Designing a nanobody against a BON domain protein

The target is a BON domain-containing protein from Armatimonadota, possibly a single domain of a longer chain.

Target sequence: MVDQKDVRGLRTARTEMSKRGIDIARSDLQLRHGVLMVRGVIVPMPGSNISDVKIEMDHIARLLRQKPEIREVILDCKYQ

Starting nanobody: QVQLVESGGGLVQAGGSLRLSCAASGRSISDYSMGWFRQAPGKERDIVAAIFINRGYIYYADSVKGRFTISRDNAKNTVYLQMNSLKPEDTAVYYCNAFLVLSSGGYRVDSWGQGTQVTVSS

Predicted starting complex, target first:
């Protein structure tokens, strides 16, 4: 069954990534019991001023770990 | 870099049990969060269980909770996955992974071993 906290956390993760200039269309995010798996392809949005998307995603992971719905973030993705 | 070798897989009938081992070398596993993943043919590699050292949290996928137990033996530098009440849908190659801890406090999946095949017949 879907945990409502995981649903909220997944929405938060997508929103935060988009807000920080990540194109999430090719990403694959899964959140279960506070463990967020980030898979797929992580690319910068057109027009973003991200110099290194891998470093930016690492920074985003830190911010996400501070959210009450997210305990751990695991990056298993490809960049650009 | 830590080297990981999985073992203990095999063919088992539904309802049976197996214990997988993940022997590590090169580095002590006491410094890593450790996880078991599995990949069925045509599917992505999914997390099955993990021990996270940051908060001492032990995670299980819903599909295995109550049936599988992850443990570690730091003295033997080995992580285990005890799999009970096996079902045909547990059939997969099982992988152990040591998470690379990032300065942000998050984790990156870095290197994978060869895996060990588990086949559960009905």
């Amino acid at each position: 069954m879907v945990d409502q906290k995981d649903v909220r956390g997944l929405r938060t993760a997508r929103t935060e990534m988009s807000k920080r200039g990540i194109d999430i269309a090719r990403s694959d995010l899964q959140l279960r019991h506070g463990v967020l798996m980030v898979r797929g392809v992580i690319v910068p949005m057109p027009g973003s001023n991200i110099s290194d998307v891998k470093i930016e995603m690492d920074h985003i992971a830190r911010l996400l770990r501070q959210k009450p719905e997210i305990r751990e973030v695991i990056l298993d993705c490809k960049y650009q | 870099q830590v080297q990981l070798v999985e073992s203990g897989g095999g063919l088992v009938q539904a309802g049976g049990s197996l214990r997988l081992s993940c022997a590590a070398s090169g580095r002590s596993i006491s410094d890593y969060s450790m996880g078991w993943f599995r990949q069925a043919p045509g599917k992505e590699r999914d997390i099955v269980a993990a021990i996270f050292i940051n908060r001492g949290y032990i995670y299980y996928a819903d599909s295995v909770k109550g049936r599988f137990t992850i443990s570690r033996d730091n003295a033997k530098n080995t992580v285990y996955l005890q799999m009970n009440s096996l079902k045909p849908e547990d059939t997969a190659v099982y992988y152990c992974n040591a998470f690379l801890v990032l300065s942000s406090g998050g984790y990156r999946v870095d290197s994978w071993g060869q895996g060990t095949q588990v086949t559960v017949s009905s």

The site spans strands carrying Arg32, Val35, Met37 and Glu72 to Leu75, nearby loops, and a helix presenting Lys54, Asp58, Arg62 and Arg65. Numbering runs sequentially along each chain, without an antibody scheme, and substitutions always belong to the binder. Every structure and binding effect described here is computed rather than measured.

Problem. The starting design is the first running best. In its CDR3, Ser104 hydrogen-bonds to target Asp58, Gly106 grazes target Arg65 and Val73, and Val109 pairs backbones with target Leu75. Does the Ser104Trp, Gly106Asp, Val109Phe variant retain less predicted affinity?

Solution. Yes, far less, and no reliable pose emerges. Added bulk or charge may disrupt the loop, but the three effects cannot be separated.

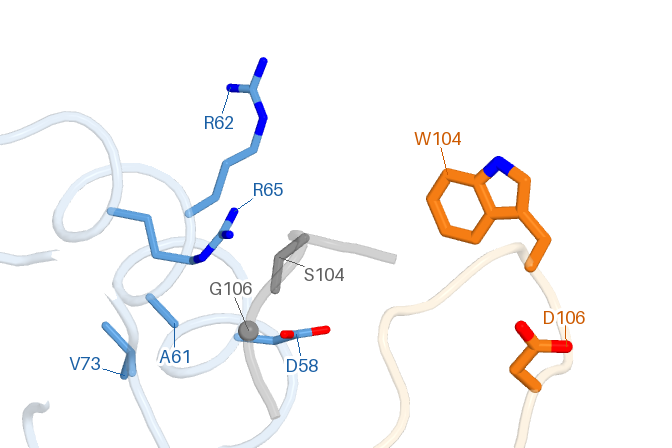
Ser104Trp and Gly106Asp overlaid on the earlier pose near target Asp58, Arg62 and Arg65, with old side chains gray, new ones orange and target residues blue. These views use one predicted model apiece and draw its polar contacts as dashes; a bond that most other predictions lack is treated as absent in the text.

Problem. CDR3 Tyr107 rests against target Glu72 and Ile74 and pairs backbones with Val73 and Leu75. Is the Tyr107Leu variant predicted to bind more tightly or more loosely?

Solution. More tightly, and it becomes the running best. Leucine keeps the backbone bonds and touches Ile74, suggesting that an aliphatic side chain suffices on this hydrophobic spot. Target Asp58 trades contacts with binder Leu102 and Ser104 for a salt bridge with Arg108.

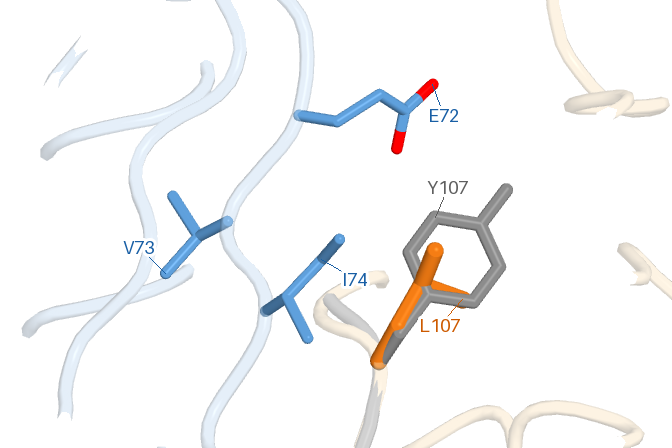
Tyr107Leu beside target Glu72, Val73 and Ile74.

Problem. CDR2 Asn54 and CDR3 Gly106 brush target Arg65, while Leu107 touches target Ile74. If the running best acquires Asn54Ser, Gly106Ala and Leu107Tyr, which way does predicted binding move?

Solution. Upward, and all three carry forward. Ser54 hydrogen-bonds to target Glu72, Ala106 rests its methyl against Val73, and Tyr107 keeps the backbone pairing. The new contacts may outweigh reversing the previous substitution, though none is tested alone here.

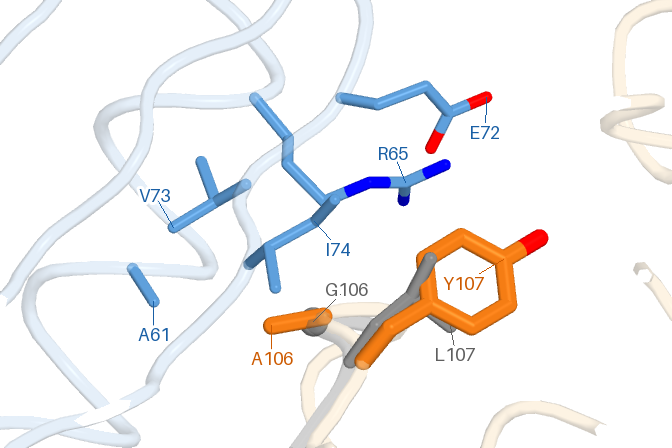
Leu107Tyr and Gly106Ala near target Arg65, Val73 and Ile74.

Problem. Phe99, in CDR3, lies against target Ile74. Would the Phe99Gln variant lose grip in the model?

Solution. No, its predicted grip tightens, making it the running best. Glutamine still touches Ile74. Framework residues Phe37, Glu44 and Ile47 gain contacts with target Met37, Gln30 and Arg32, respectively, while some polar bonds disappear, including Ser54's. The slimmer side chain may let the framework settle closer.

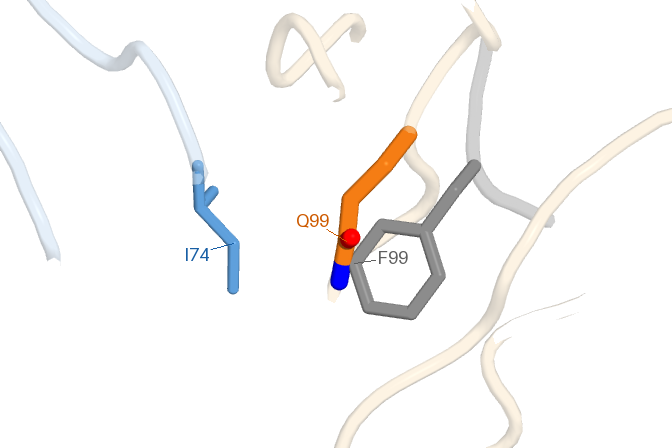
Phe99Gln beside target Ile74.

Problem. Gln99 touches target Ile74, and CDR3 Arg108 lies against the similarly charged target Lys54. Weaker or stronger in prediction: the binder with Gln99Val and Arg108Tyr?

Solution. Much weaker. Tyr108 meets target Leu75, but Val99 finds no lasting contact, and binder Leu102 and Ser104 lose interactions with Asp58. Any relief of charge repulsion apparently fails to compensate.

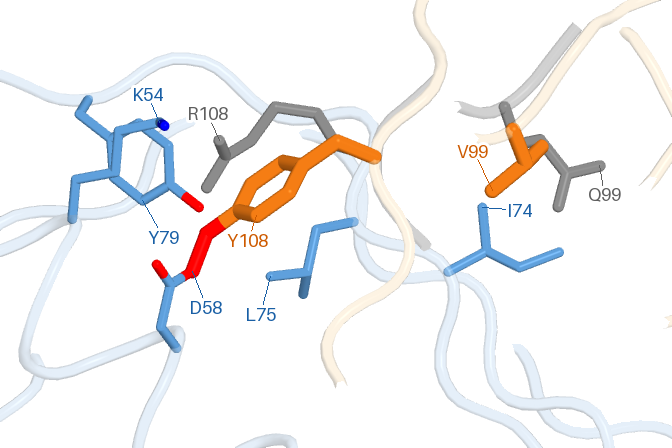
Arg108Tyr and Gln99Val near target Lys54, Ile74 and Leu75.

Problem. CDR2 Arg55 bonds to the backbone of target Arg71 near Arg65, Tyr107 lies on target Glu72 and Ile74, and Arg108 neighbors target Lys54. Does the Arg55Glu, Tyr107Val, Arg108Glu variant retain less predicted affinity?

Solution. Yes, far less, with no dependable placement. The glutamates look complementary to Arg65 and Lys54, but acidic Glu72 and Asp58 are also close and may repel them. Valine could equally be responsible.

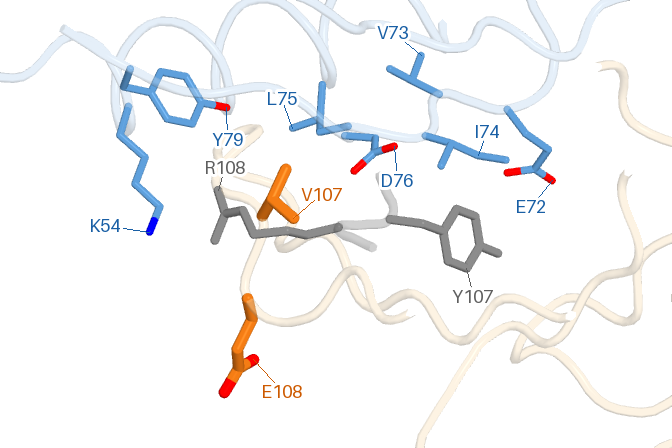
Tyr107Val and Arg108Glu overlaid on the earlier pose near target Lys54, Glu72 and Ile74.

Problem. Tyr107 covers target Glu72 and Ile74. Does the model have the Tyr107Asp variant binding more tightly or more loosely?

Solution. Far more loosely, and its position is uncertain. Aspartate probably suffers from placing a negative charge beside Glu72 while leaving hydrophobic Ile74 poorly covered.

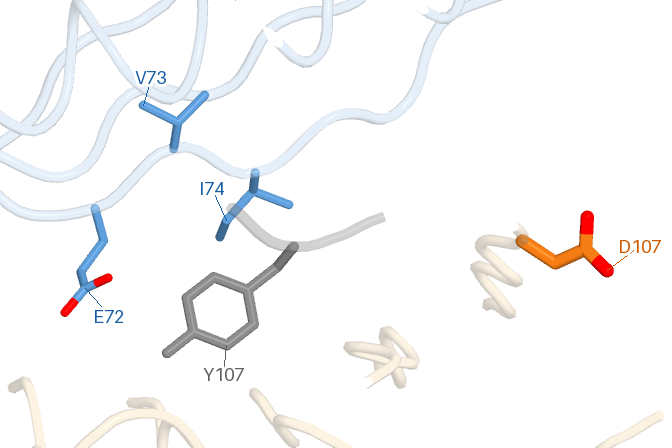
Tyr107Asp overlaid on the earlier pose beside target Glu72 and Ile74.

Problem. Phe52, in CDR2, spans target Val35, Glu72 and Ile74. With Phe52Asn, which direction does computed binding move?

Solution. Sharply downward. Asn52 makes no persistent contact. Binder Arg55 and Tyr57 gain polar bonds to Glu72 but lose their hold on target Arg71. A small amide seemingly cannot replace the ring's broad nonpolar face.

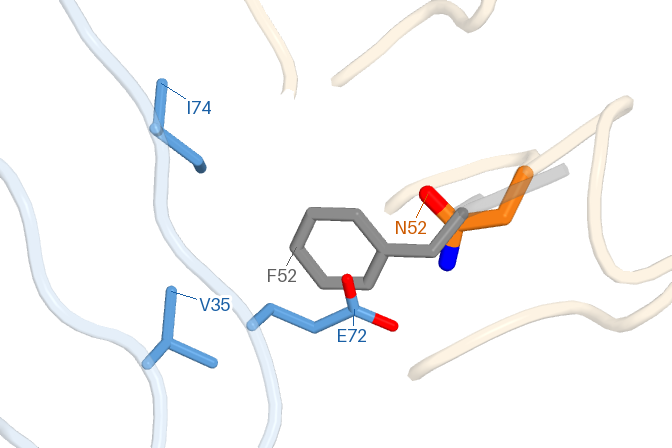
Phe52Asn near target Val35, Glu72 and Ile74.

Problem. The backbone of CDR3 Gly105 hydrogen-bonds to target Arg65. Would the Gly105Trp variant be expected to lose grip?

Solution. Yes, its predicted grip loosens greatly. Trp105 leans on Arg65 and pairs backbones with target Val73, but binder Ser104 parts from Asp58 and Arg62. The bulk probably displaces the loop tip from the helix.

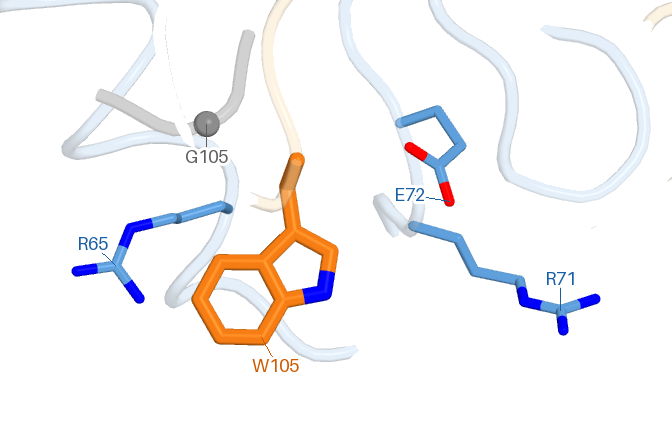
Gly105Trp near target Arg65, Arg71 and Glu72, with the old binder overlaid on the new pose.

Problem. Phe52 and Gln99 both touch target Ile74, and Ser54 skims target Arg65. Weaker or stronger in the model: the binder with Phe52Leu, Ser54Ala and Gln99Arg?

Solution. Much weaker, with no convincing pose. Removing the ring and bringing a charge near Ile74 are both plausible causes, but neither is isolated.

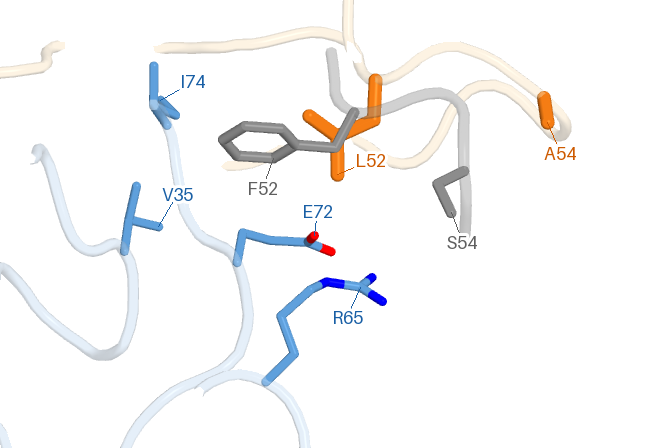
Phe52Leu and Ser54Ala overlaid on the earlier pose near target Val35, Arg65 and Ile74.

Problem. Gln99 sits against target Ile74. Does the Gln99Ile variant retain less computed affinity?

Solution. Yes, far less. Isoleucine hardly reaches Ile74, and framework contacts with target Gln30, Arg32 and Asp76 vanish. Like valine, it branches next to the backbone, so shape may matter more here than hydrophobicity.

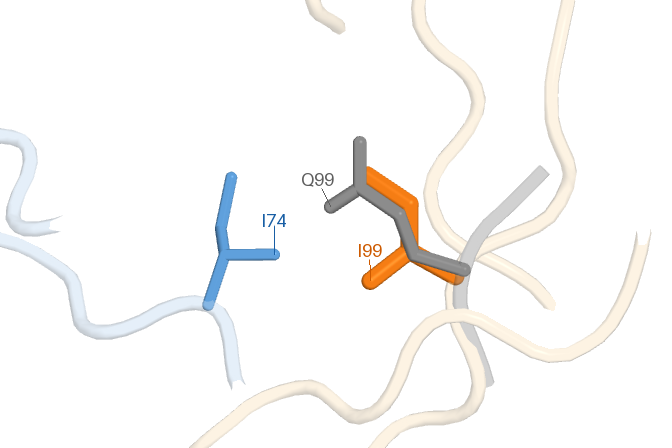
Gln99Ile beside target Ile74.

Problem. Phe52 and Tyr107 share target Glu72 and Ile74, while Arg55 bonds to target Arg71. Is the Phe52Met, Arg55Trp, Tyr107Ile variant predicted to bind more tightly or more loosely?

Solution. Far more loosely, and the model cannot place it securely. Hydrophobic character alone appears insufficient, although no single substitution can be blamed.

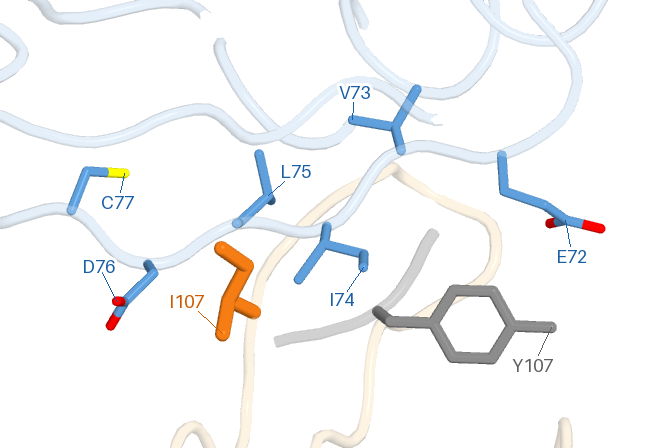
Tyr107Ile overlaid on the earlier pose along target Glu72 to Leu75.

Problem. CDR3 Leu102 nestles against target Asp58. If the running best acquires Leu102Tyr, where does predicted binding go?

Solution. Steeply downward. Tyr102 has no stable partner, and binder Ser104 loses its bond to Asp58, which forms a salt bridge with Arg108. The larger ring probably fits poorly beside the helix.

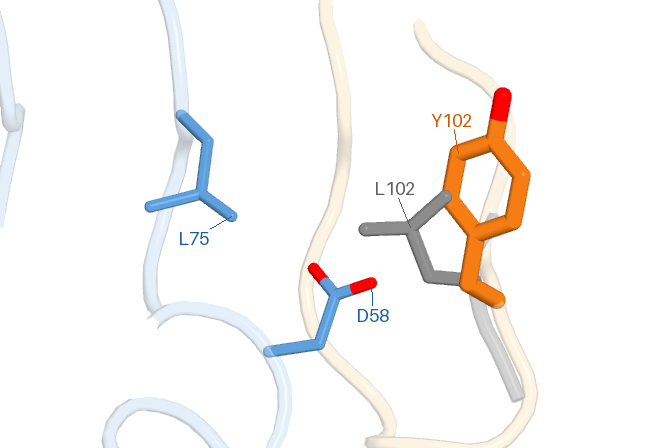
Leu102Tyr near target Asp58 and Leu75.

Problem. Phe52 covers target Val35 and Ile74, and Gly105 bonds to target Arg65. Would the Phe52Val, Gly105Gln variant lose grip in the model?

Solution. Yes, its predicted grip loosens greatly, leaving no trustworthy pose. Each position has already proved sensitive alone, so lost coverage and a crowded loop may both contribute.

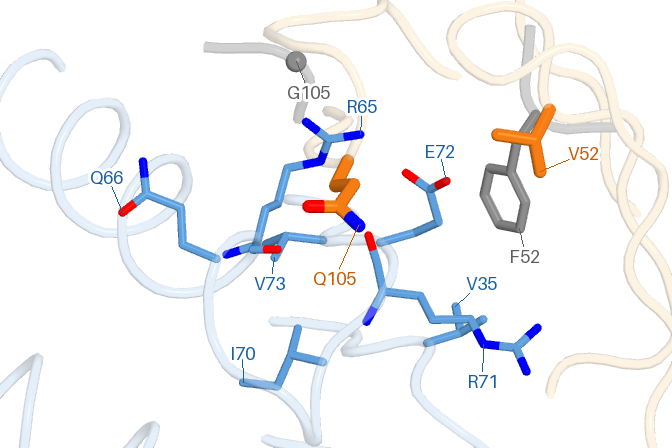
Gly105Gln and Phe52Val overlaid on the earlier pose near target Val35, Arg65 and Glu72.

Problem. Ser54 grazes target Arg65, CDR3 Ser103 lightly touches target Asp58 and Arg62, and Arg108 meets target Lys54. Weaker or stronger in prediction: the binder with Ser54Glu, Ser103Thr and Arg108Leu?

Solution. Much weaker, with no settled arrangement. Glu54 might repel target Glu72, but the other substitutions cloud that explanation.

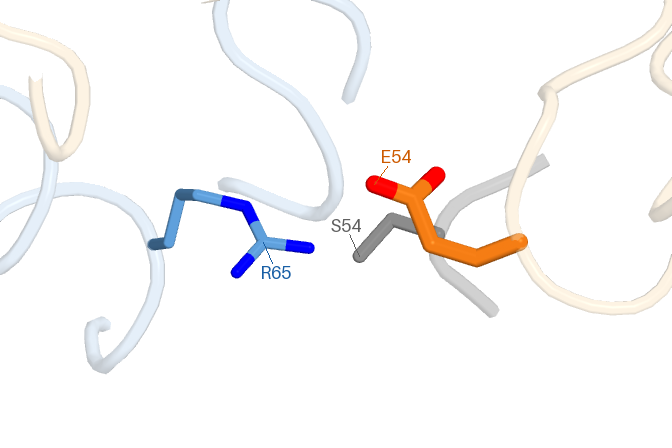
Ser54Glu overlaid on the earlier pose beside target Arg65.

Problem. Ser54 only skims target Arg65, and Tyr107 lies over target Glu72 and Ile74. Does the Ser54Thr, Tyr107Leu variant retain less predicted affinity?

Solution. No, it holds more and becomes the running best. Leu107 keeps the backbone pairing and the Ile74 contact. Binder Thr54 and Tyr57 hydrogen-bond to Glu72, and Arg55 forms a salt bridge with it. Removing the tyrosine may open Glu72 to CDR2, though the substitutions share the credit.

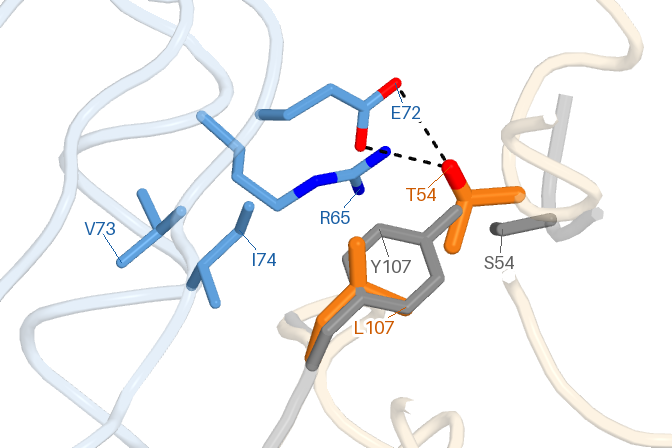
Tyr107Leu and Ser54Thr near target Arg65, Glu72 and Ile74.

Problem. Ser104 hydrogen-bonds to target Asp58 and touches Arg62. Is the Ser104Met variant expected to bind more tightly or more loosely?

Solution. More loosely, by the prediction. Methionine still touches Arg62 but has no hydroxyl to offer Asp58, which likely explains part of the loss. Binder Tyr57 also loses its bond to target Glu72.

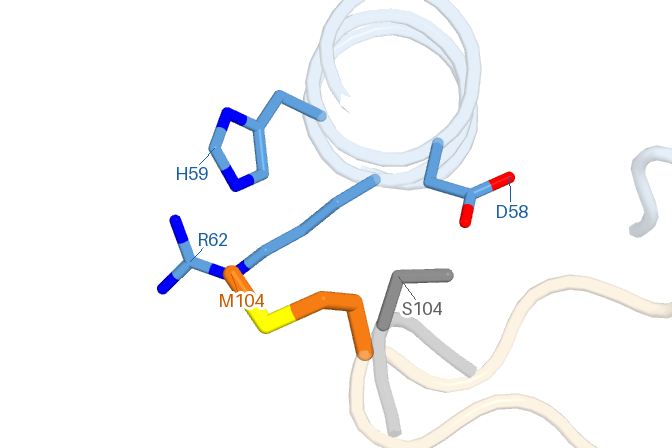
Ser104Met near target Asp58 and Arg62.

Problem. Leu107 touches target Ile74 and pairs backbones with Val73 and Leu75. With Leu107Asp, which direction does modelled binding move?

Solution. Far downward, with no credible pose. As before, a carboxylate seems ill-suited to a spot between acidic Glu72 and nonpolar Ile74.

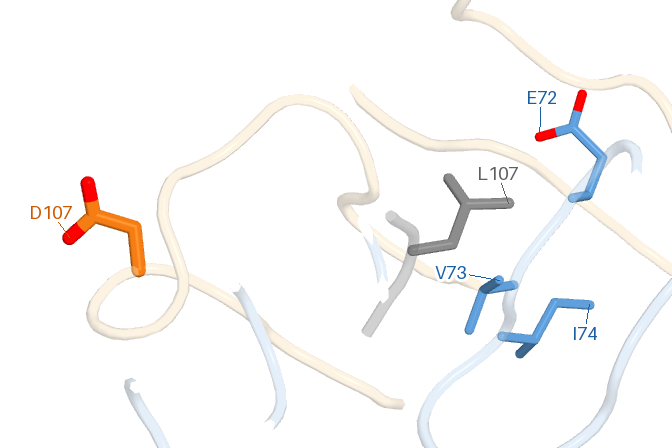
Leu107Asp overlaid on the earlier pose beside target Glu72 and Ile74.

The overall best is the Ser54Thr, Tyr107Leu variant, which differs from the start by Asn54Thr, Phe99Gln, Gly106Ala and Tyr107Leu. It is predicted to bind far better than the start, with a confidently modelled interface.

Final nanobody: QVQLVESGGGLVQAGGSLRLSCAASGRSISDYSMGWFRQAPGKERDIVAAIFITRGYIYYADSVKGRFTISRDNAKNTVYLQMNSLKPEDTAVYYCNAQLVLSSGALRVDSWGQGTQVTVSS

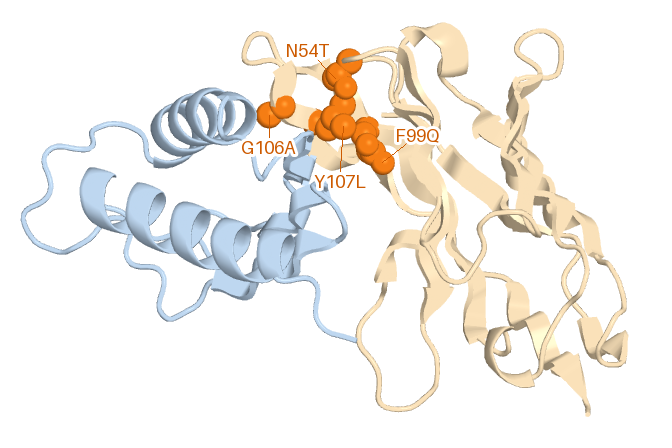
The whole final complex, with the target pale blue, the binder pale orange and side chains that differ from the start as orange spheres.

The predictions favor a binder that pairs the backbone of positions 107 and 109 with target Val73 and Leu75, and surrounds target Ile74 with an aromatic ring at 52, glutamine at 99 and leucine at 107, where tyrosine is also tolerated. Target Glu72 suits hydrogen-bond donors and a positive charge, supplied by binder Thr54, Tyr57 and Arg55. Against the helix, they favor a compact loop, with leucine at 102, serine at 104 bonding to target Asp58, and glycine at 105.

They disfavor aspartate at 107, a small polar residue at 52, branching next to the backbone at 99, and bulkier side chains at 102, 104 or 105. Every variant replacing Arg55 or Arg108 also fares poorly, though always alongside other substitutions, so their nearness to positive target residues is not by itself a reason to remove them.